A methionine with glutamates for neighbours lay at the centre of this site on acyl carrier protein from Mesangiospermae, offering an oily foothold on an acidic surface. A 63-residue helical minibinder was set against it and altered a few swaps at a time. All structures and effects described here were computed from predictions of the interface, not measured.

Target sequence: MAMAAARRALLSHLRVPVLARPAAAAGSVPAARLLSSATEEGSKGSFLDKGEVADRIVSVVKNFQKVEPSKVTPNAHFQKDLGLDSLDTVEIVMAFEEEFGFEIPDNEAEKIDSIKTAVDFVASHPQAK

Starting binder: SEKLRKELIAKIESKLPIVSGPDAEIIKKYSNEFKAGKLTPKQILRAFYANGLDDFIKLLSSQ

Predicted starting complex, target first:
Amino acid sequence: MAMAAARRALLSHLRVPVLARPAAAAGSVPAARLLSSATEEGSKGSFLDKGEVADRIVSVVKNFQKVEPSKVTPNAHFQKDLGLDSLDTVEIVMAFEEEFGFEIPDNEAEKIDSIKTAVDFVASHPQAK
Amino acid sequence: SEKLRKELIAKIESKLPIVSGPDAEIIKKYSNEFKAGKLTPKQILRAFYANGLDDFIKLLSSQ
């Protein structure tokens, strides 16, 4: 708290009670807003927030041993951009099932070929946890 | 896709001769079911993991 202590009077001015709090308010939602404005980032009929899904999918993919983490972008294609072969893509889908706690139907698993496709699928799936 | 399926079949068949003993018989069983269309790629990998065939899966990934 060394820096904060030097500016303790400033803390009372900088602490906007409705702002910057943990709620991913690290700049994604200006604090002027507050809790009554819990924005919907996805359908709330039991679906996960799409931003949360994206973050978790990126983390799973970055942890895959063959993947260069710096190449993991929101639209990265598993084979074309990340250099994964067909077997790797199956294993990554299995890792998504473990992360989100549901089984992905085989016909849908074949369509998941990129970060974006995986995010869209999981975010639209009400059983994802 | 059919490309993934054919690719995985080719990998399994090319590496199967390296395996001996009970593991080879298990791999043959699931490989035949996979070729017959009774298993998806995910299902055959799950079957391999369930039977302790992690080393064979690693072998399939080596090119």
């Amino acid at each position: 708290m060394a820096m904060a202590a030097a500016r303790r009077a400033l803390l009372s001015h900088l602490r906007v009670p409705v702002l910057a709090r943990p709620a991913a308010a690290a700049g994604s939602v200006p604090a002027a807003r507050l809790l009554s404005s819990a924005t919907e980032e996805g359908s709330k009929g039991s679906f996960l927030d799409k931003g949360e899904v994206a973050d978790r999918i990126v983390s799973v993919v970055k942890n895959f041993q063959k993947v260069e983490p710096s190449k993991v972008t929101p639209n990265a294609h598993f084979q074309k951009d990340l250099g994964l072969d067909s077997l790797d893509t199956v294993e990554i889908v299995m890792a998504f099932e473990e992360e989100f706690g549901f089984e992905i139907p085989d016909n849908e698993a074949e369509k998941i070929d990129s970060i974006k496709t995986a995010v869209d699928f999981v975010a639209s799936h009400p059983q994802a946890k | 896709s059919e490309k993934l399926r054919k690719e995985l079949i080719a990998k399994i068949e090319s590496k199967l001769p390296i395996v001996s003993g009970p593991d080879a018989e298990i791999i043959k069983k699931y490989s035949n079911e996979f070729k017959a269309g009774k298993l998806t790629p995910k299902q055959i990998l799950r079957a391999f993991y369930a039977n302790g065939l992690d080393d064979f899966i690693k072998l399939l990934s080596s090119q």

That methionine, M94, formed a hydrophobic strip with the target's L87 and V90, bordered by D85, E91, E97 and D106. The binder's third helix laid P41, K42, L45 and Y49 along the strip, with K42 and R46 reaching the acids at one end. Its first helix contributed L4, E7 and K11 around the target's D85 and S86. Every swap below is in the binder, and each variant was compared with the working design, the best found up to that point.

R46Y + S61I lowered predicted affinity. The binder's R46 had formed a salt bridge with the target's E97, while S61, on the fourth helix, only grazed the surface near L87. The variant could not be placed reliably, so its contacts are unknown, but a neutral tyrosine cannot replace that charge pair.

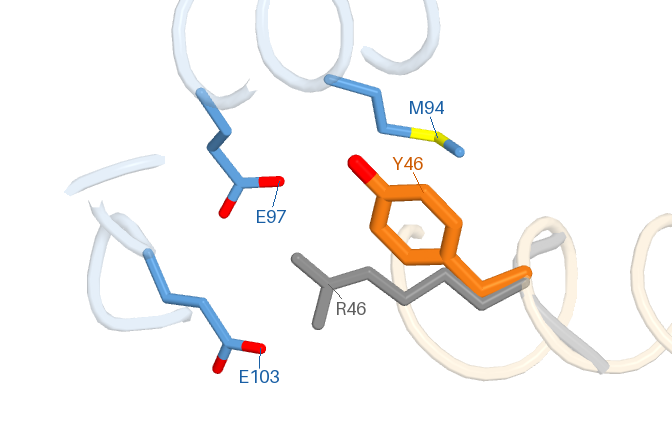
R46Y overlaid on the earlier pose near M94, E97 and E103, with the old side chain gray, the new one orange and target residues blue. Throughout, dashed lines are the polar contacts of just the one model drawn; the text goes by what most predictions agree on, which may be fewer bonds.

With K42E + S61V, predicted affinity was far lower. The binder's K42 had rested against the target's M94, paired with E97 and D106, and hydrogen-bonded to the backbone of I104. No dependable pose emerged. A glutamate would face like charges there and could not donate the hydrogen bond, making it the likelier culprit.

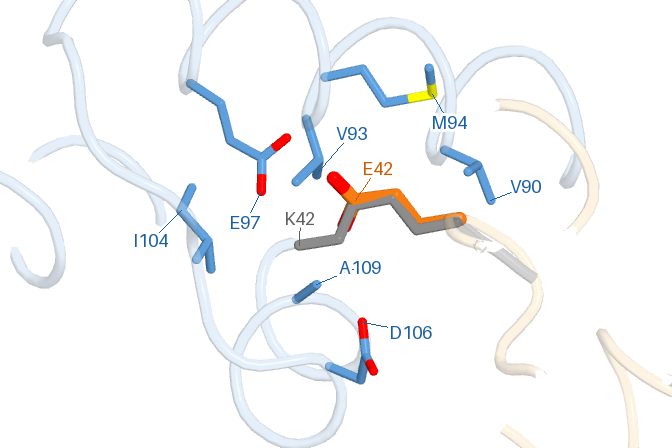
K42E overlaid on the earlier pose among the target's M94, E97, I104 and D106.

Q43L + L45K also brought a large decrease in predicted affinity. On the third helix, Q43 had merely brushed the target's D106, whereas L45 covered L87, V90 and M94. The complex became uncertain, plausibly because a charge was placed on the hydrophobic strip.

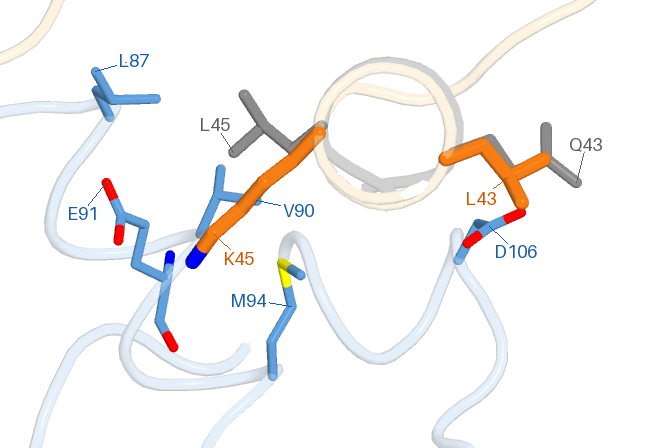
L45K and Q43L overlaid on the earlier pose, with the target's L87, V90, M94 and D106.

For T40D + K42Y, predicted affinity decreased. T40, in the loop before the third helix, had hydrogen-bonded to the target's D106. The binding mode was unresolved, but the swaps would put an acid beside that aspartate while removing the lysine that paired with it.

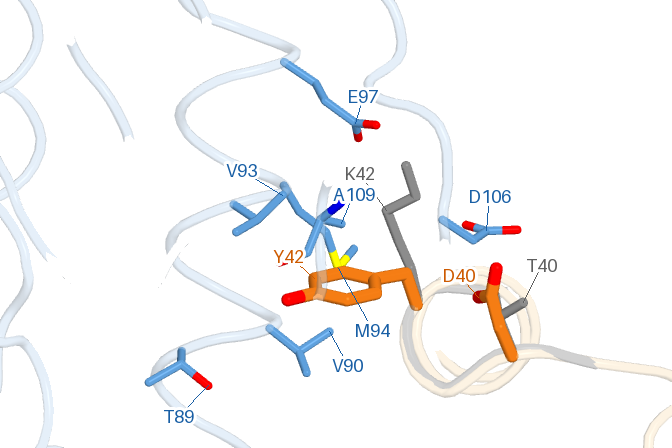
K42Y and T40D overlaid on the earlier pose near the target's M94, E97 and D106.

R46P + L60V gave a much lower predicted affinity. L60, on the fourth helix, had made only glancing contact with the target's L87. Proline at 46 gives up the salt bridge to E97 and may also distort the third helix, although no trustworthy structure was available to show this.

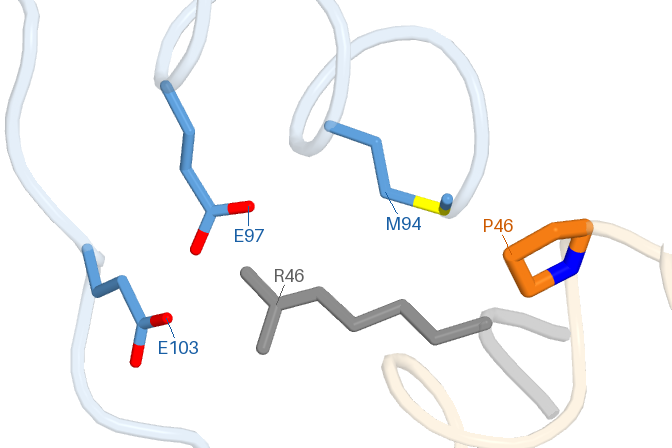
R46P overlaid on the earlier pose beside the target's M94, E97 and E103.

K11R + S61M increased predicted affinity and became the working design. R11 kept the lysine's salt bridge with the target's D85 and also lay against L87. Where serine had hardly reached, M61 settled against L87, D88 and E91 and made a backbone hydrogen bond with K66. The pose shifted, with the binder's L4 gaining contact with L87 as L45 lost it. Fuller coverage of that leucine may explain the gain. The flexible methionine may also fit better than the branched isoleucine and valine tried earlier, though both had come with other disruptive swaps.

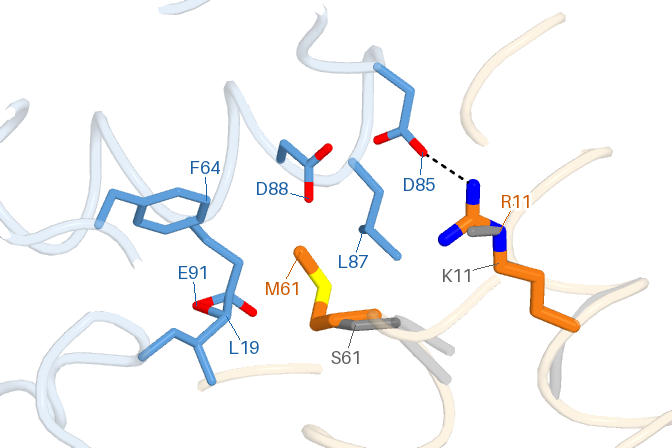
S61M and K11R near the target's D85, L87, D88 and E91, with the old binder overlaid on the new pose.

Predicted affinity fell steeply with L4Y + L45F. The binder's L4 had sat against the target's S86 and L87, and L45 against V90 and M94. The variant found no convincing placement, suggesting that at least one of these positions lacked room for an aromatic ring.

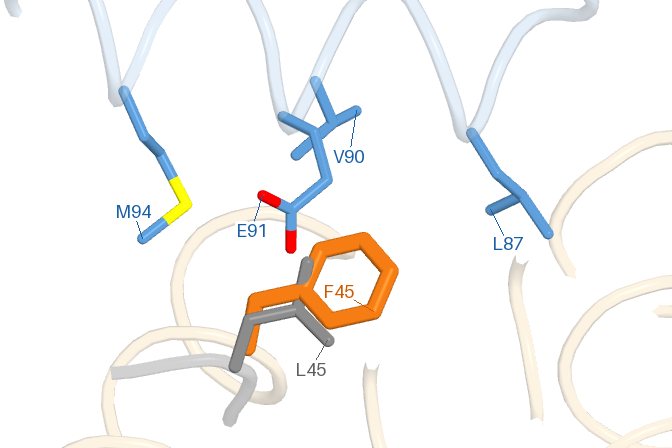
L45F with the target's L87, V90, E91 and M94.

R11K + D55E was lower in predicted affinity. The restored lysine still bridged to the target's D85 and touched L87, and position 55 on the fourth helix had no lasting contact in either form. Elsewhere, the binder's L4 moved from L87 to V90, and E7 hydrogen-bonded to S86. These contacts do not clearly explain the decrease, and R11 stayed.

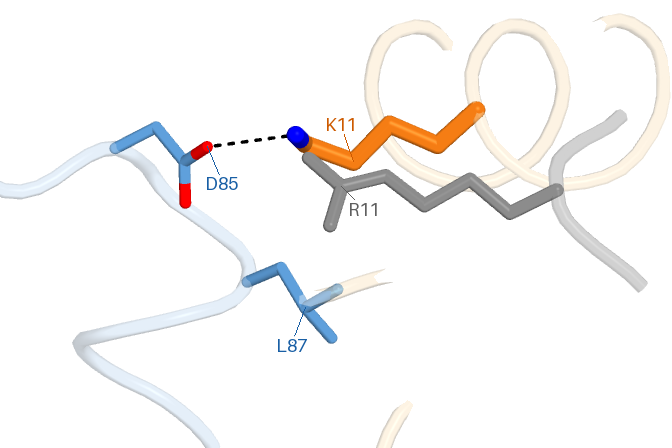
R11K beside the target's D85 and L87.

The combination K42R + L45Y + Y49S decreased predicted affinity greatly and left the pose in doubt. The binder's Y49 had hydrogen-bonded to the target's E91 while leaning on M94, and serine is probably too short for either role. Arginine preserved the charge at 42, but with all these neighbours of M94 changed together, its own suitability remained unknown.

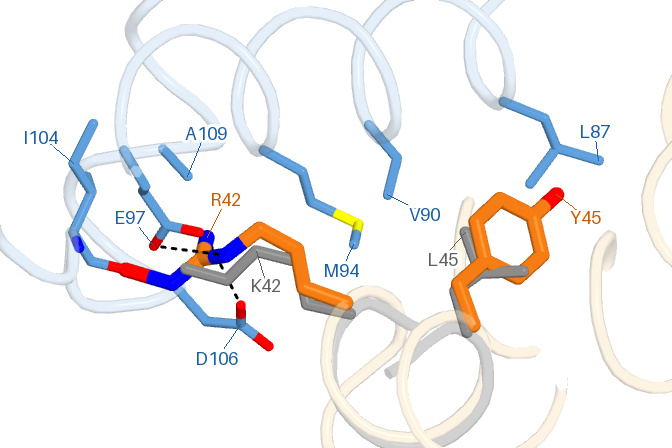
K42R and L45Y with the target's V90, M94, E97 and D106.

Under K42Y + G52L, predicted affinity was again lower. In a shifted pose, Y42 lay against the target's V90, V93, M94, D106 and A109, but the lysine's salt bridges and its hydrogen bond to I104 were gone. Loop position 52 stayed clear of the target. Broad packing apparently could not make up for the lost polar interactions.

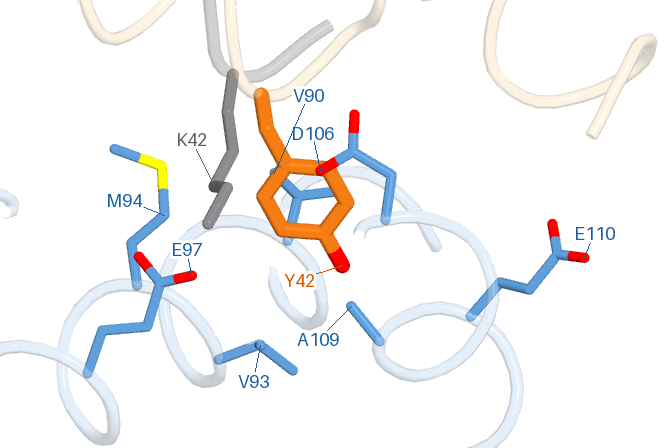
K42Y among the target's V90, V93, M94, D106 and A109.

L45A + I57E reduced predicted affinity. A45 still reached the target's M94 but no longer V90. On the fourth helix, I57 had scarcely met E91, and its replacement pressed a negative charge against that glutamate. The binder's L4 and R11 also lost L87. Thinner packing and repulsion could both have contributed.

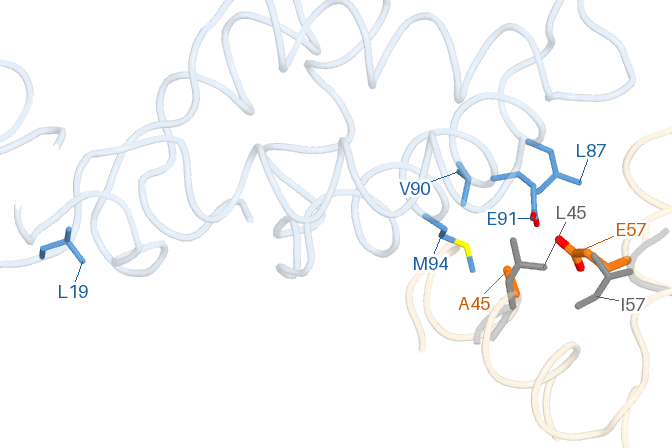
L45A and I57E with the target's L87, V90, E91 and M94.

E7Y + R46M + D54W led to a far lower predicted affinity. Neither E7 nor D54 had a stable target contact in the working design, but R46 was by then paired with both E97 and E103. With no reliable complex to inspect, the lost charge is a reasonable suspect, though the added aromatic bulk may also have mattered.

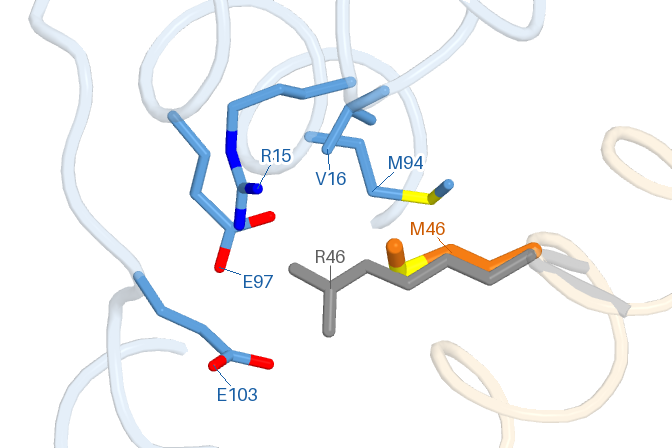
R46M overlaid on the earlier pose near the target's M94, E97 and E103.

With L4A + K6R + R46K, predicted affinity was higher, and all three swaps were carried forward. As the pose adjusted, K46 gave up the target's E103, kept the salt bridge to E97 and came to rest on M94. A4 retained S86 but released L87, and position 6 remained out of contact. Lysine's hydrocarbon stem and charged tip seem suited to a methionine beside a glutamate, although its share of the gain was not isolated.

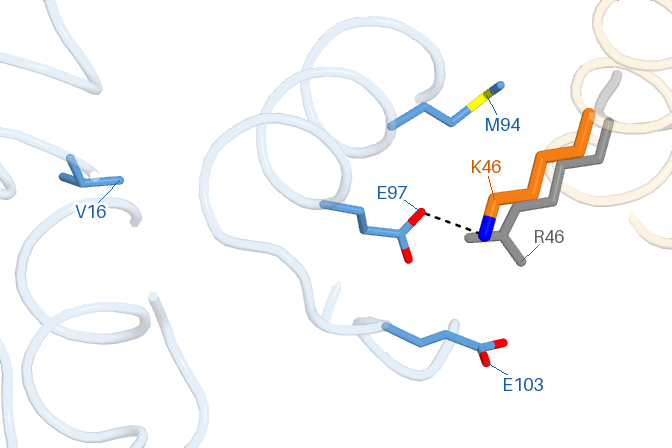
R46K with the target's M94, E97 and E103.

E7L + K42H decreased predicted affinity. On the first helix, E7 had been touching the target's L87, and L7 met D85 instead. H42 stayed against M94 and hydrogen-bonded to E97 and D106, but lost V90 and the backbone of I104. A shorter, largely neutral histidine probably holds these acids less firmly than lysine does.

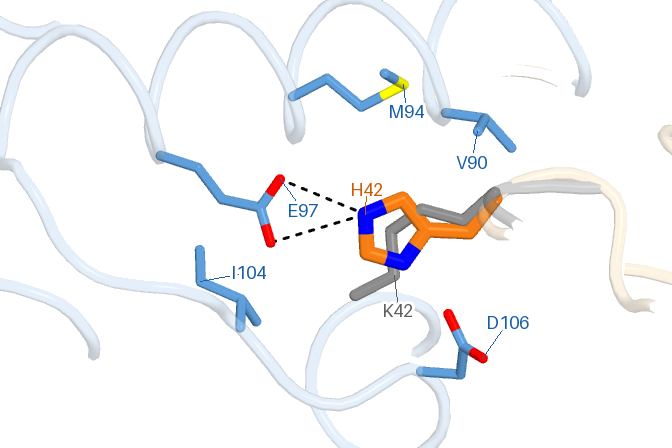
K42H near the target's M94, E97, I104 and D106, with the old binder overlaid on the new pose.

After K3Y + R11F + Y49I, predicted affinity was much lower. Position 3 only skimmed the target's S86, before and after. F11 kept L87 and removed a like-charge encounter with K66, but forfeited the salt bridge to D85. I49 lost the hydrogen bond to E91 and nearly all contact with M94. The pose moved, and the binder's M61 lost its bond to K66. Hydrophobicity alone seemed a poor substitute for side chains that both packed and engaged an acid.

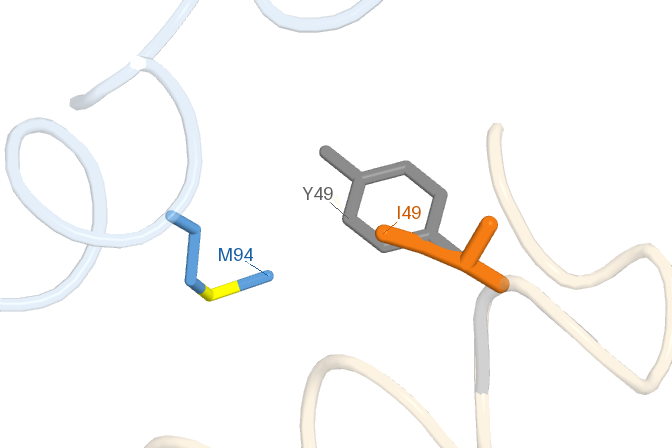
Y49I beside the target's M94, with the old binder overlaid on the new pose.

A4Y + K42M produced a large drop in predicted affinity, and no credible pose. Methionine resembles lysine in shape but lacks the charged tip that held the target's E97, D106 and I104. Tyrosine at 4 may also have crowded S86.

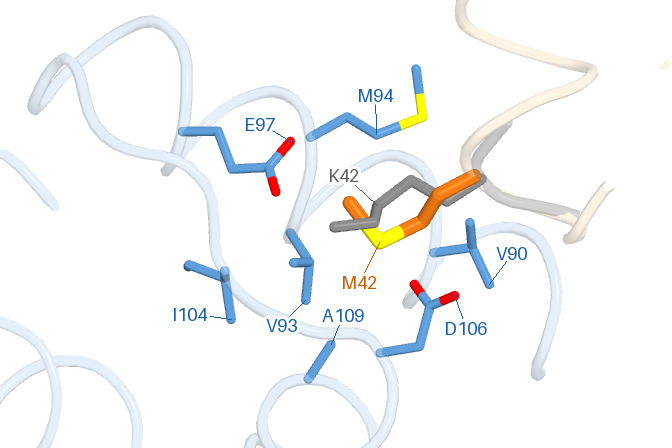
K42M overlaid on the earlier pose among the target's M94, E97, I104 and D106.

K28R + T40S raised predicted affinity and was adopted. S40 preserved the hydrogen bond to the target's D106 while shedding threonine's packing against it. Position 28, on the second helix, made no steady contact, and the binder's M61 lost its backbone bond to K66. The contacts offer no clear reason for the gain, but suggest that the hydroxyl sufficed at 40.

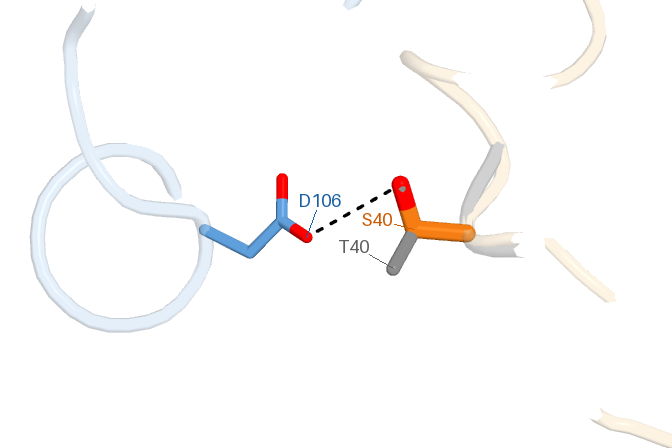
T40S beside the target's D106, with the old binder overlaid on the new pose.

For F34L + I44T, predicted affinity increased, and both swaps were kept. Neither position, on the second and third helices respectively, held a target contact before or after. Any benefit was presumably indirect, perhaps through the packing of the binder's own helices.

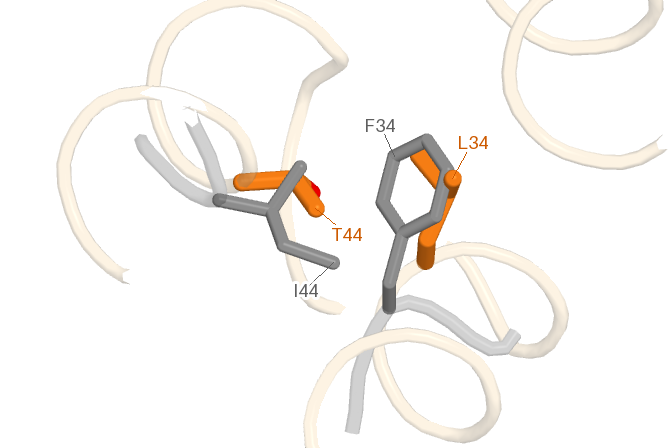
F34L and I44T, with no target residue near enough to be drawn.

That variant was the best overall, with a confidently modelled interface and a predicted affinity far higher than at the start. It carried L4A + K6R + K11R + K28R + F34L + T40S + I44T + R46K + S61M.

Final binder: SEKARRELIARIESKLPIVSGPDAEIIRKYSNELKAGKLSPKQTLKAFYANGLDDFIKLLMSQ

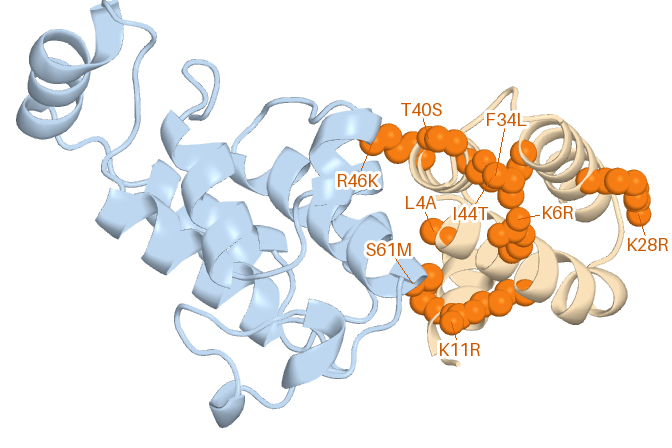
The final complex, with the target pale blue, the binder pale orange and side chains that differ from the start as orange spheres.

The predictions favor a binder that covers the target's hydrophobic strip while pairing with the acids around it, bearing in mind that no swap was tested alone. Lysine is preferred at binder position 42, where it crosses V90 and M94 to reach E97, D106 and the I104 backbone; every variant replacing it had lower predicted affinity. Position 46 favors a positive charge for E97, with lysine also covering M94. Leucine at 45 and tyrosine at 49 complete the packing around M94, the tyrosine bonding to E91 and, in the final model, touching the target's A9 and L10.

Around the target's L87, the models favor arginine at 11, paired with D85, and methionine at 61. Alanine is enough at 4, and a small hydroxyl-bearing residue at 40 serves D106. They argue against acids facing D106, E97 or E91, aromatic rings at 4 or 45, a charge or a much smaller side chain at 45, proline within the third helix, and trading a salt bridge for hydrophobic bulk.